The target is a response regulator from Hyphomicrobiales, possibly a single domain of it: MKRILVVEDEPLIAMEVESILEDGGHVVVGVARDADAAFAMAEREKPDAATMDIDLARKTSGLDAAERLYRRLGVRSVFVSSRIDARVIAAAADFEPLGFVSKPPWKTELLAALRKLE

The starting binder is a nanobody of 122 residues: QVQLQESGGGLVQAGGSLRLSCAASGSTTSDLLYGWYRQAPGKEREFVATISWRDKIRYADSVKGRFTISRDNAKNTVYLQMNSLKPEDTAVYYCAVQIRYDHDSPEKSAYWGQGTQVTVSS

Predicted complex (target, then binder):
């Protein structure tokens, strides 16, 4: 059981990710819709990891949010993206990513990425 | 593949109530995520409410305390009870469904209904 922060601005997708994590026996400590909310929640809740939507709102980059979480708080992310390509993987490489999962997220892929914390 | 059938829209006076229904057919798994969205003329579609297969619920701030989402798993149907309606609630209301699969086949965004008109007169 791990404590997970969900970072996603689309409510239906956020609910999907939360439900998958709970089915896998994890605790969702919060859902943040942008980078600033994600950082504030992570600072308060001290999650074990985050799921990070790379496609956050236009003014906010999920990659920037994940970098802040990692460098400032030591929180690593499973990245969730509508498209996973070499640019995304390379951009996230320095943040110790737990994994990359396409949208909509598959239960087995999401939960498998989090096993790296074990 | 999922088909969505919405019903329950109509004309109502401010302060009144309506109950929307959306039945999902095709995929019959109990792992359906339901959402209600709405779009007023000339505006962007906006989120109203969601409910998960674990009955976790979220509402937009503009409808909290007035709207209630619920579902009936046996019928694969989601409901939206709308109370204390205001003219600002006037919109086309859309049911959305996200299907969770254990298979690796990528499915795209939620399936959407055709919409049902809700008109709240002052």
């Amino acid at each position: 059981m791990k404590r997970i922060l969900v970072v996603e601005d689309e409510p239906l997708i956020a609910m999907e990710v939360e439900s998958i994590l709970e089915d896998g026996g994890h605790v969702v400590v919060g859902v943040a819709r942008d980078a600033d909310a994600a950082f504030a929640m992570a600072e308060r809740e001290k999650p074990d990891a985050a799921t990070m939507d790379i496609d956050l709102a236009r003014k906010t980059s999920g990659l920037d949010a994940a970098e802040r979480l990692y460098r400032r708080l030591g929180v690593r992310s499973v990245f969730v993206s509508s498209r996973i390509d070499a640019r995304v993987i390379a951009a996230a490489a320095d943040f110790e990513p737990l994994g990359f999962v396409s949208k909509p997220p598959w239960k087995t892929e999401l939960l498998a990425a989090l096993r790296k914390l074990e | 593949q999922v088909q969505l059938q919405e019903s329950g829209g109509g004309l109502v006076q401010a302060g009144g109530s309506l109950r929307l229904s959306c039945a999902a057919s095709g995929s019959t798994t109990s792992d359906l995520l339901y959402g209600w969205y709405r779009q007023a003329p000339g505006k962007e579609r906006e989120f109203v409410a969601t409910i998960s297969w674990r009955d976790k619920i979220r509402y937009a701030d503009s409808v909290k305390g007035r709207f209630t989402i619920s579902r009936d798993n046996a019928k694969n149907t989601v409901y939206l009870q709308m109370n204390s309606l205001k003219p600002e609630d006037t919109a086309v209301y859309y049911c959305a469904v996200q299907i969770r699969y254990d298979h690796d086949s990528p499915e795209k965004s939620a399936y959407w209904g055709q919409g049902t008109q809700v008109t709240v007169s002052s």

The site centres on a target helix that mixes nonpolar P11, L12, I13, M15 and I20 with polar S19 and acidic E16, E18, E22 and D23. Target loops add E10, P104 and W106. Numbering is sequential along each chain and follows no antibody scheme.

All structures and changes in binding here are computed by a model, and none is measured. Every mutation is in the binder and is made on the best design so far, called the incumbent.

The first mutant carries D102V and E107Y in CDR3, where D102 grazes target W106 and E107 grazes target P104. Can it out-bind the starting design?

Result: No, it is predicted to fall short. The model cannot place it reliably, and such faint original contacts do not explain the loss.

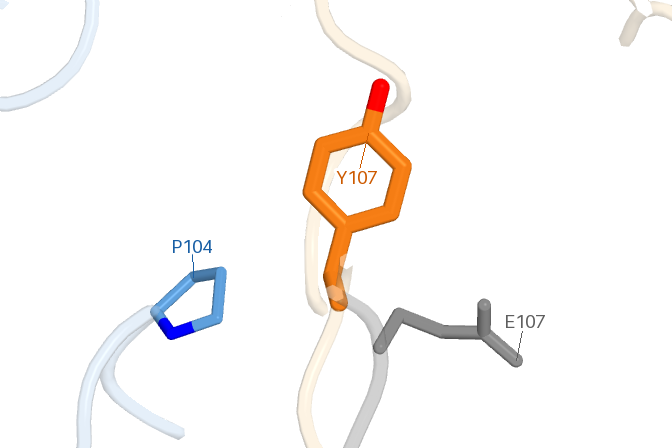
E107Y beside target P104, with the old side chain gray, the new one orange and target residues blue. Dashes in these pictures mark polar contacts in a single prediction; a bond that most other predictions lack is treated as absent in the text.

Binder Y34 in CDR1 only brushes target L12, as D104 in CDR3 does target W106. With Y34F and D104V, is binding tightened or loosened?

Result: Loosened, by the look of the prediction. The mutant sheds a hydroxyl and a charge, but without a dependable pose the cause stays open.

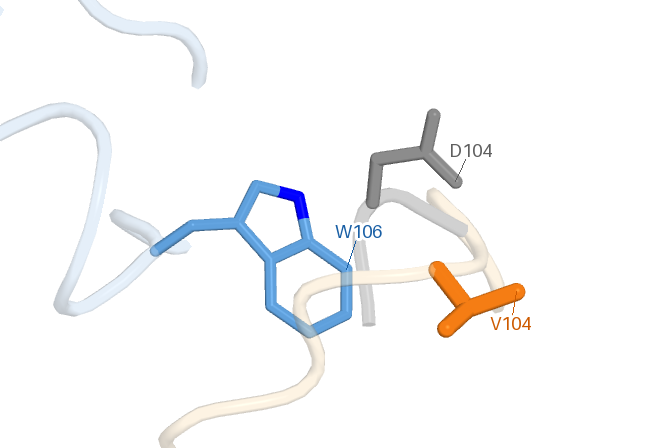
D104V near target W106, with the mutant overlaid on the incumbent's pose.

L33I alters a CDR1 leucine resting on target M15 and E16, and P106D replaces a CDR3 proline that skims target W106. Which binds more strongly, mutant or incumbent?

Result: The mutant is predicted to be stronger, and both mutations are carried forward. I33 keeps the leucine's contacts and adds target L12, while binder W53 gains packing against target D23. D106 makes no lasting contact. Isoleucine branches closer to the backbone and may fit the nonpolar patch better, though neither mutation is tested alone.

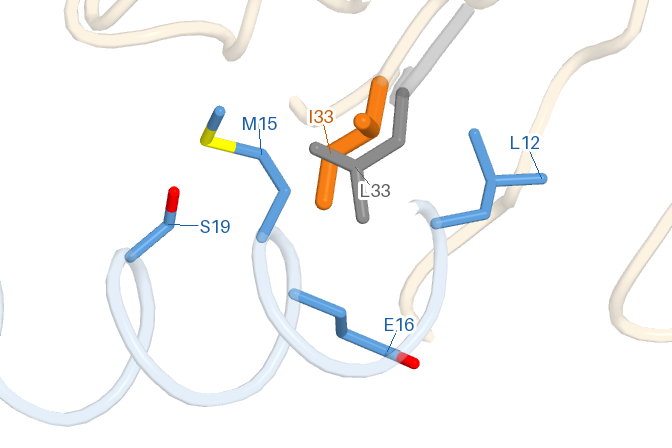
L33I among target L12, M15, E16 and S19.

Binder R58 lies against target M15 and forms a salt bridge with E18. Binder R100 meets target I20 and pairs with D23, though it sits near the like charge of K107. Binder H103 grazes target W106 and E109. How do R58F, R100Y and H103M affect the thermodynamic favourability of binding?

Result: It goes down sharply in the model, and no reliable pose emerges. A likely reason is that aromatic rings cannot replace arginine's pairing with acidic side chains.

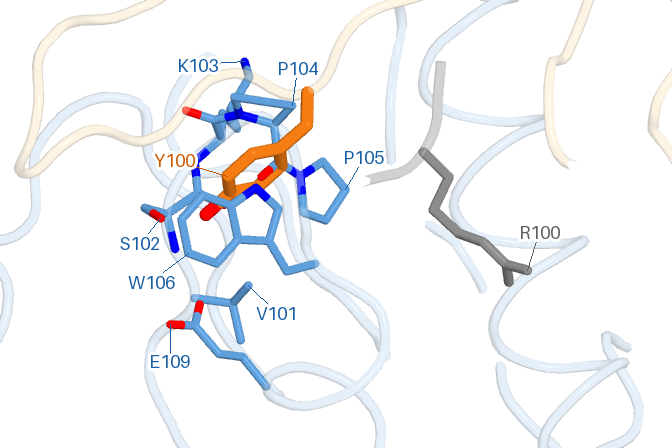
R100Y overlaid on the incumbent's pose, near target residues including P104, P105 and W106.

Binder I33 covers target L12, M15 and E16. In CDR2, K56 touches target M15 and pairs with E18 and E22, while I57 hardly reaches M15. Can the I33D, K56E, I57T mutant out-bind the incumbent?

Result: No, its predicted binding falls far short. Its placement is uncertain, but new carboxylates facing an acidic helix would probably be repelled.

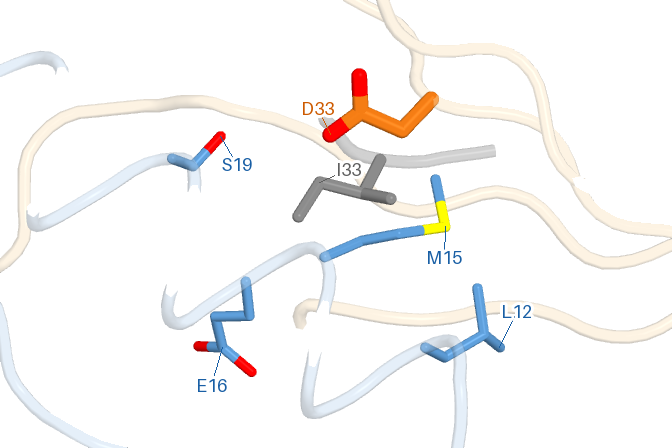
I33D with target L12, M15, E16 and S19.

In CDR3, D102 lightly touches target W106 and T108, and S109 sits against target P104. With D102S and S109P, is binding tightened or loosened?

Result: Loosened, according to the model, which gives no trustworthy pose. Proline restricts the backbone and might distort the loop where it meets the target.

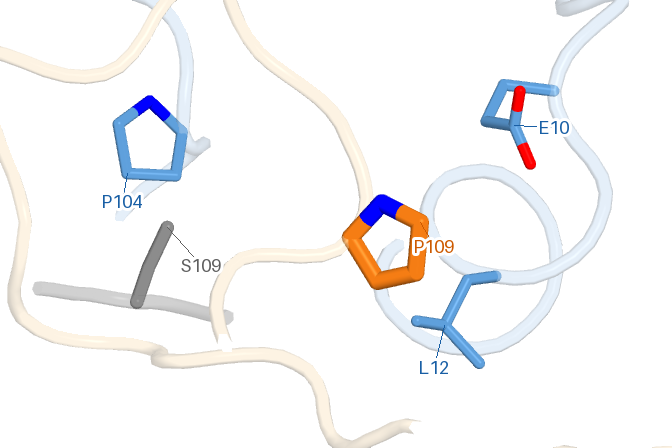
S109P superposed on the incumbent's pose, with target E10, L12 and P104.

G35K replaces a CDR1 glycine in marginal contact with target L12. Q98N shortens a CDR3 glutamine that lies against target L12 and E16 and hydrogen bonds to E16. Which binds more strongly, mutant or incumbent?

Result: The incumbent, by a wide predicted margin. The mutant's contacts are unresolved. Lysine may crowd a space that suits glycine, and asparagine may be too short and polar to pack well.

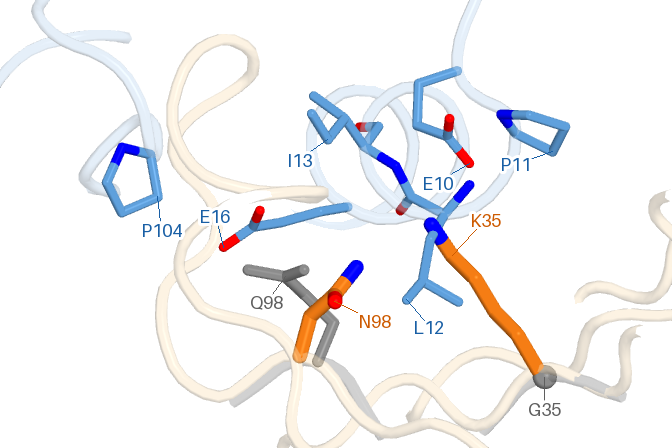
Q98N and G35K overlaid on the incumbent's pose, near target E10, L12, I13 and E16.

I33L restores leucine over target L12, M15 and E16. R100Q removes the arginine contacting target I20 and D23, and S109T enlarges the serine against target P104. What happens to the favourability of binding?

Result: It drops steeply in the calculation, leaving no clear pose. Losing the salt bridge to target D23 and isoleucine's fit could both contribute.

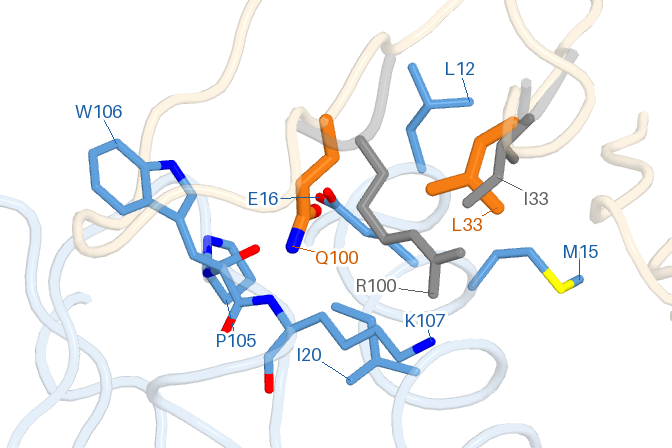
R100Q and I33L superposed on the incumbent's pose, near target L12, M15, E16, I20 and W106.

In CDR2, R54 lies against target S19 and E22 and forms salt bridges with E22 and D23, while R58 meets target M15 and pairs with E18. Can the R54K, R58K mutant out-bind the incumbent?

Result: No, it is predicted to be weaker and cannot be placed with confidence. Charge is unchanged, so arginine's reach or its broad hydrogen-bonding group probably matters at one or both positions.

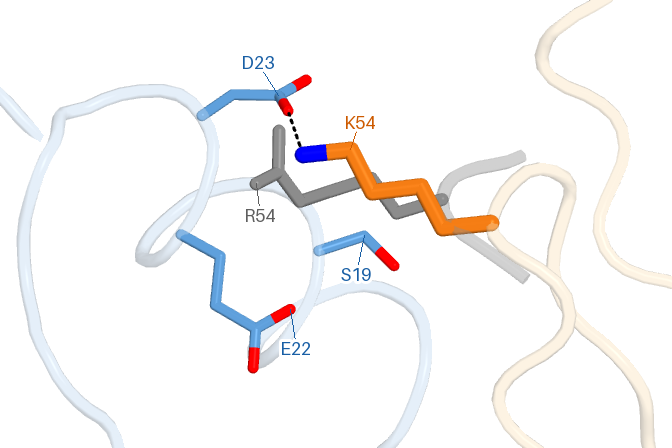
R54K beside target S19, E22 and D23.

Binder I33 rests on target L12, M15 and E16. Binder S52 touches target M15 and hydrogen bonds to S19, and binder R54 pairs with target E22 and D23. With I33S, S52M and R54L, is binding tightened or loosened?

Result: Greatly loosened in the prediction, with no settled pose. Reduced nonpolar packing, crowding at position 52 and lost salt bridges are all plausible causes.

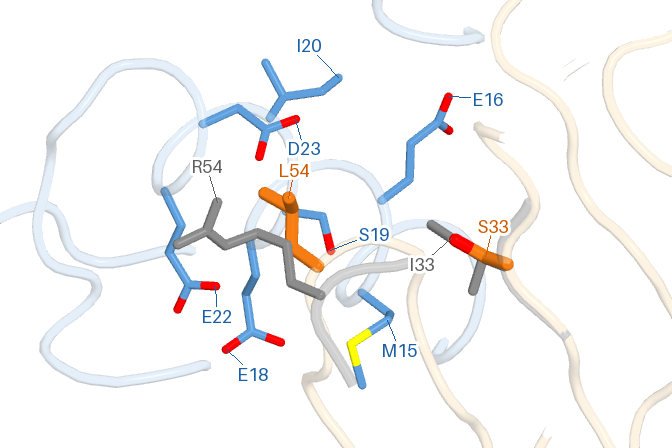
I33S and R54L overlaid on the incumbent's pose, along target M15, E16, S19, E22 and D23.

K56R and R58Y change residues that both touch target M15 and pair with E18, with K56 also reaching target E22. D104K reverses a charge at the fringe of target W106. Which binds more strongly, mutant or incumbent?

Result: The incumbent is predicted to be far stronger. The mutant's geometry is uncertain, but as with R58F, a ring at position 58 gives up a salt bridge, which may be part of the cost.

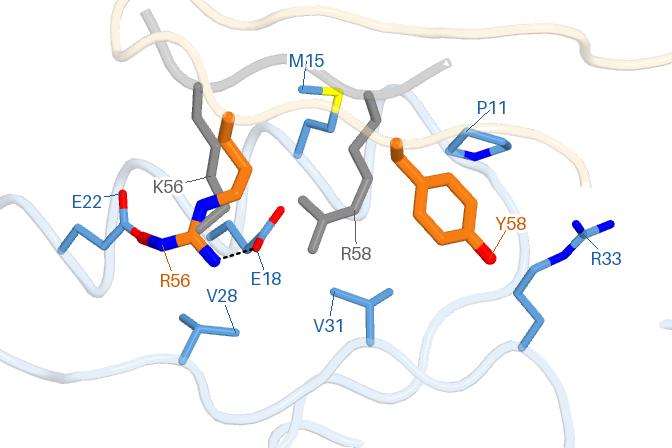
K56R and R58Y with target residues including P11, M15, E18 and E22.

R54K and R58K again replace the arginines paired with target E18, E22 and D23, now joined by D104N at the edge of target W106. How is the favourability of binding affected?

Result: It goes down in the model, again without a reliable pose. Neutralising binder D104 does not rescue the lysine pair, consistent with a preference for arginine.

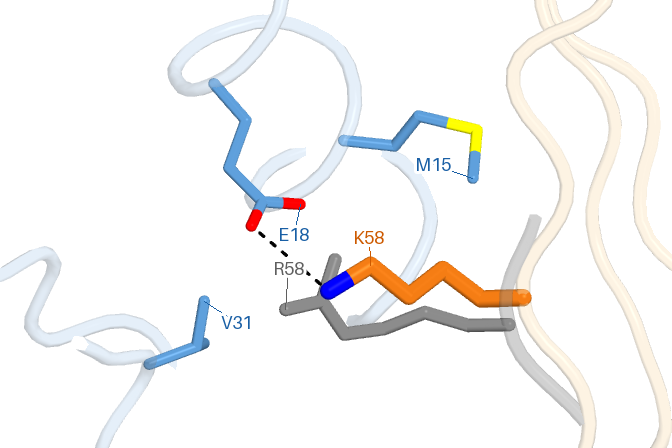
R58K beside target M15, E18 and V31.

Binder W53 lies against target S19 and D23 and hydrogen bonds to D23. Binder K56 touches target M15 and bridges E18 and E22, and binder H103 skims target W106 and E109. Can the W53L, K56I, H103L mutant out-bind the incumbent?

Result: No, it falls far short in the prediction, and its contacts cannot be read. Aliphatic side chains offer neither hydrogen bonds nor charge, so they probably suit this acidic end of the helix poorly.

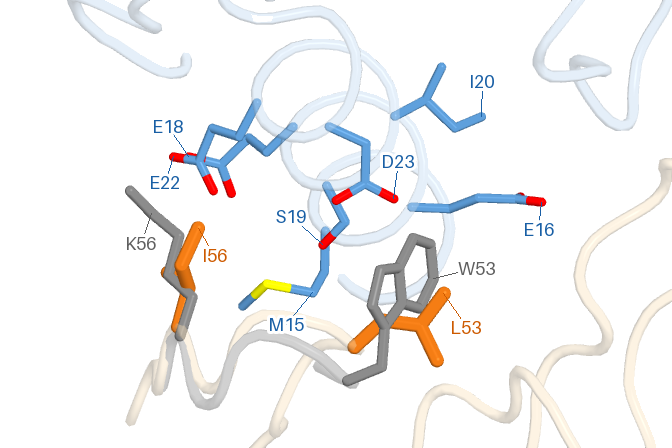
K56I and W53L superposed on the incumbent's pose, facing target M15, E18, S19, E22 and D23.

Binder Y34 grazes target L12, while binder S52 and W53 lie along the helix, hydrogen bonding to target S19 and D23 respectively. With Y34N, S52P and W53F, is binding tightened or loosened?

Result: Much loosened, the model suggests, and no firm pose is found. Phenylalanine lacks tryptophan's hydrogen-bond donor and proline may reshape CDR2, but neither effect can be separated from that of Y34N.

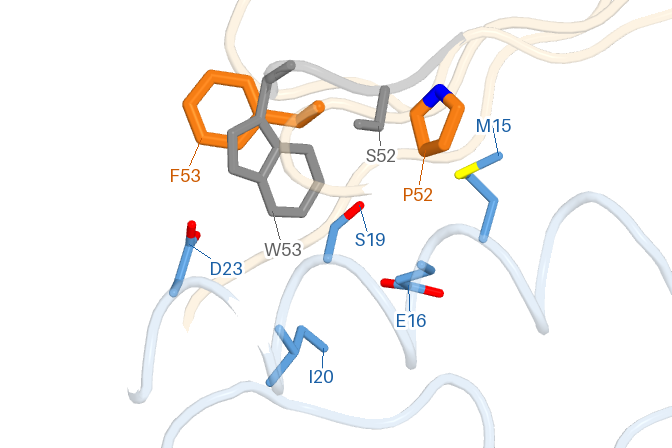
W53F and S52P overlaid on the incumbent's pose, with target M15, E16, S19, I20 and D23.

Q98L replaces the glutamine that touches target L12 and hydrogen bonds to E16. E107G and A110I change CDR3 residues with no lasting target contact. Which binds more strongly, mutant or incumbent?

Result: The mutant appears stronger in the model and becomes the incumbent, with all three mutations. L98 loses the hydrogen bond but packs against target L12, I13, E16 and P104. I110 reaches target E10 and L12, while G107 makes no steady contact.

Elsewhere, binder Y37, T50 and W53 gain packing against target L12, P11 and E16 respectively, while W53 stops packing against target D23 and R54 lets go of target E22. Better burial of the nonpolar patch around target L12 plausibly outweighs the losses.

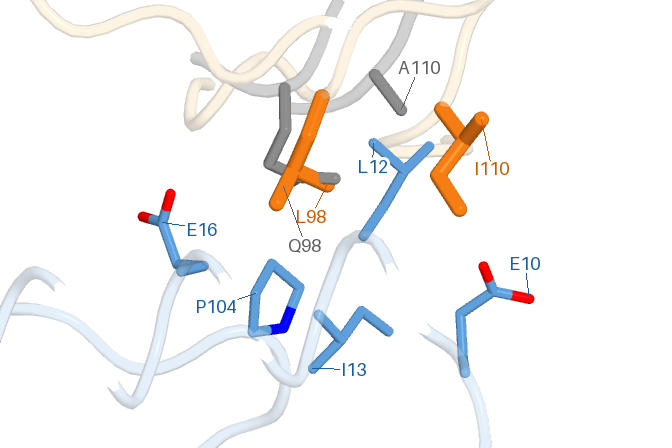
Q98L and A110I with target E10, L12, I13, E16 and P104.

Binder T28 in CDR1 has no steady target contact, and binder Y34 and I57 only brush target L12 and M15 respectively. How do T28F, Y34W and I57T affect the favourability of binding?

Result: It is predicted to go up, and all three are kept. The new side chains touch the target no more than the old, so their contacts do not explain the gain.

The effect may be indirect. Binder T50 shifts from target P11 and L12 to M15, W53 gains target I20, R54 gains target S19, and K56 loses packing against target E18 while keeping the salt bridge. I57T is tolerated here, which points to I33D or K56E as the cause of the earlier loss.

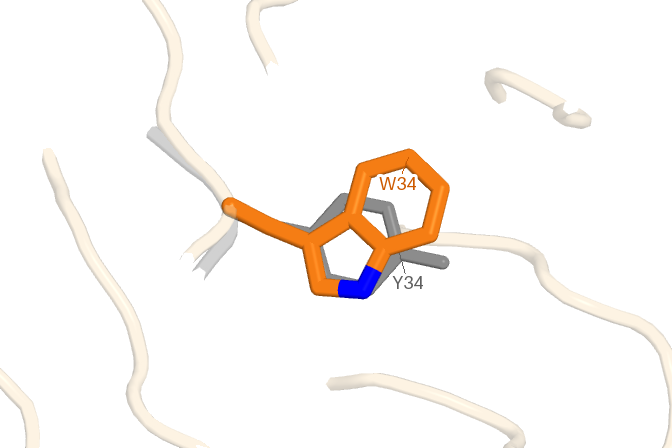
Y34W, with no target residue close enough to be drawn.

Binder W53 now spreads over target E16, S19 and I20 and hydrogen bonds to D23. In CDR3, D102 grazes target W106 and S105 has no regular partner. Can the W53R, D102G, S105G mutant out-bind the incumbent?

Result: No, its computed binding falls short. R53 forms a salt bridge with target E16 but loses the ring's packing and hydrogen bond, and binder R54 loses contact with target S19 and E22. An extra charge seems a poor trade for tryptophan's broad surface, although the glycines may also loosen CDR3.

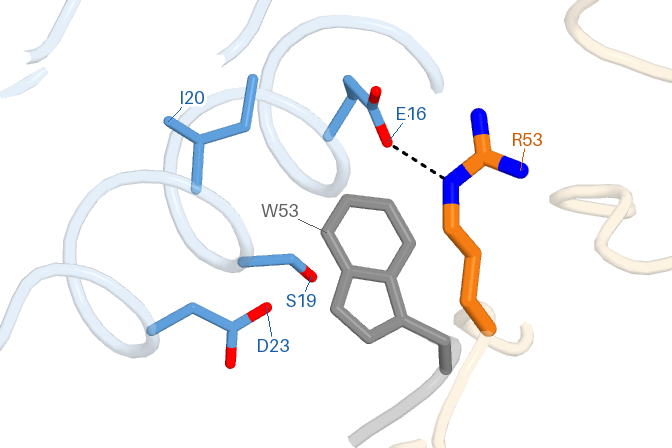
W53R facing target E16, S19, I20 and D23.

Binder T50 and K56 both rest on target M15, and K56 pairs with target E18 and E22. With T50L and K56V, is binding tightened or loosened?

Result: Loosened, by the model's estimate. L50 covers target P11, L12 and M15, and binder R100 and I110 gain target E16 and I13 respectively. However, V56 has no salt bridges and scarcely reaches M15. Binder S52 also loses target M15, and W53 loses target E16 and I20. The added packing probably cannot repay the lost charge pairing and looser CDR2 fit.

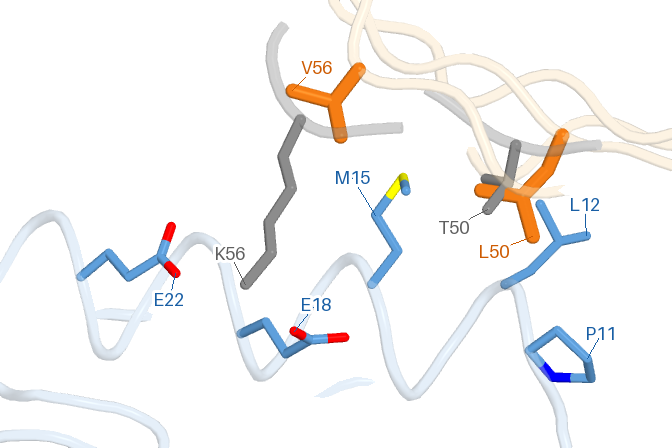
T50L and K56V with target P11, L12, M15, E18 and E22.

I33R replaces the isoleucine on target L12, M15 and E16. R100K changes an arginine that now lies against target W106 and hydrogen bonds to the backbone of P104. S109D puts a charge on the residue touching that same proline. Which binds more strongly, mutant or incumbent?

Result: The incumbent is predicted to bind more strongly. R33 and K100 each form a salt bridge with target E16, and they keep target M15 and W106 respectively. Binder T50 gains target P11 and L12, and I110 gains target I13. Yet R33 loses target L12, D109 leaves target P104, and binder W53 no longer packs against target E16, S19 or I20. Once more, pairing with E16 seems not to compensate for disturbed packing.

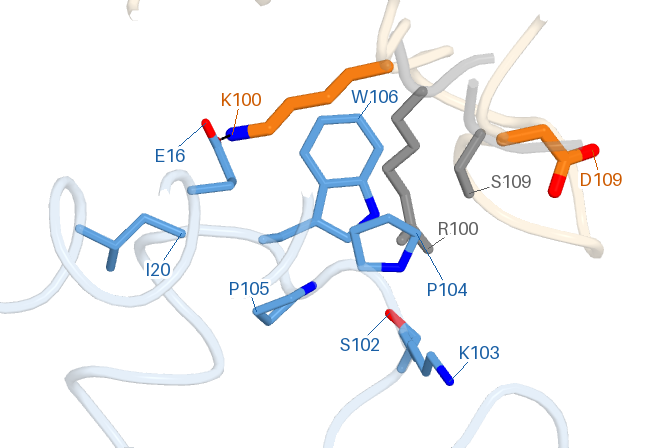
R100K and S109D near target E16, I20, P104 and W106.

The best design overall carries T28F, L33I, Y34W, I57T, Q98L, P106D, E107G and A110I. It is predicted to bind far better than the start, with moderate confidence in the modelled interface.

Its sequence is: QVQLQESGGGLVQAGGSLRLSCAASGSFTSDLIWGWYRQAPGKEREFVATISWRDKTRYADSVKGRFTISRDNAKNTVYLQMNSLKPEDTAVYYCAVLIRYDHDSDGKSIYWGQGTQVTVSS

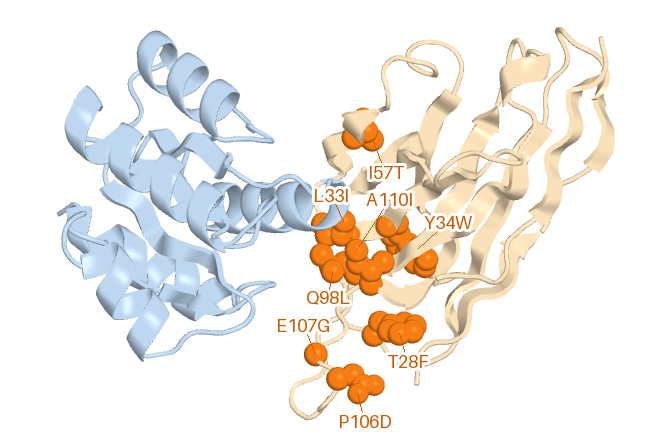
The whole final complex, with the target pale blue, the binder pale orange and side chains that differ from the start as orange spheres.

The predictions favour a binder that matches the two characters of the target helix. Over the largely nonpolar stretch around target L12, I13 and M15, they favour branched hydrophobic side chains: I33, L98 and I110, each introduced alongside other mutations. Framework F47 rests on target P11, and framework Y37 hydrogen bonds to target E10.

Along the acidic stretch of target E18, E22 and D23, they favour the long positive side chains of binder R54, K56 and R58, with the arginine pair preferred to lysines. Binder W53 supplies both a broad ring and a hydrogen bond to target D23. At the rim, binder R100 and S109 meet the target loop carrying P104 and W106, and binder D31 pairs with target K107.

The predictions disfavour combinations that remove or reverse CDR2's positive charges, replace W53, put a polar or charged residue at binder position 33, or introduce proline at 52 or 109. They also favour keeping the existing packing over trading it for a new salt bridge to target E16.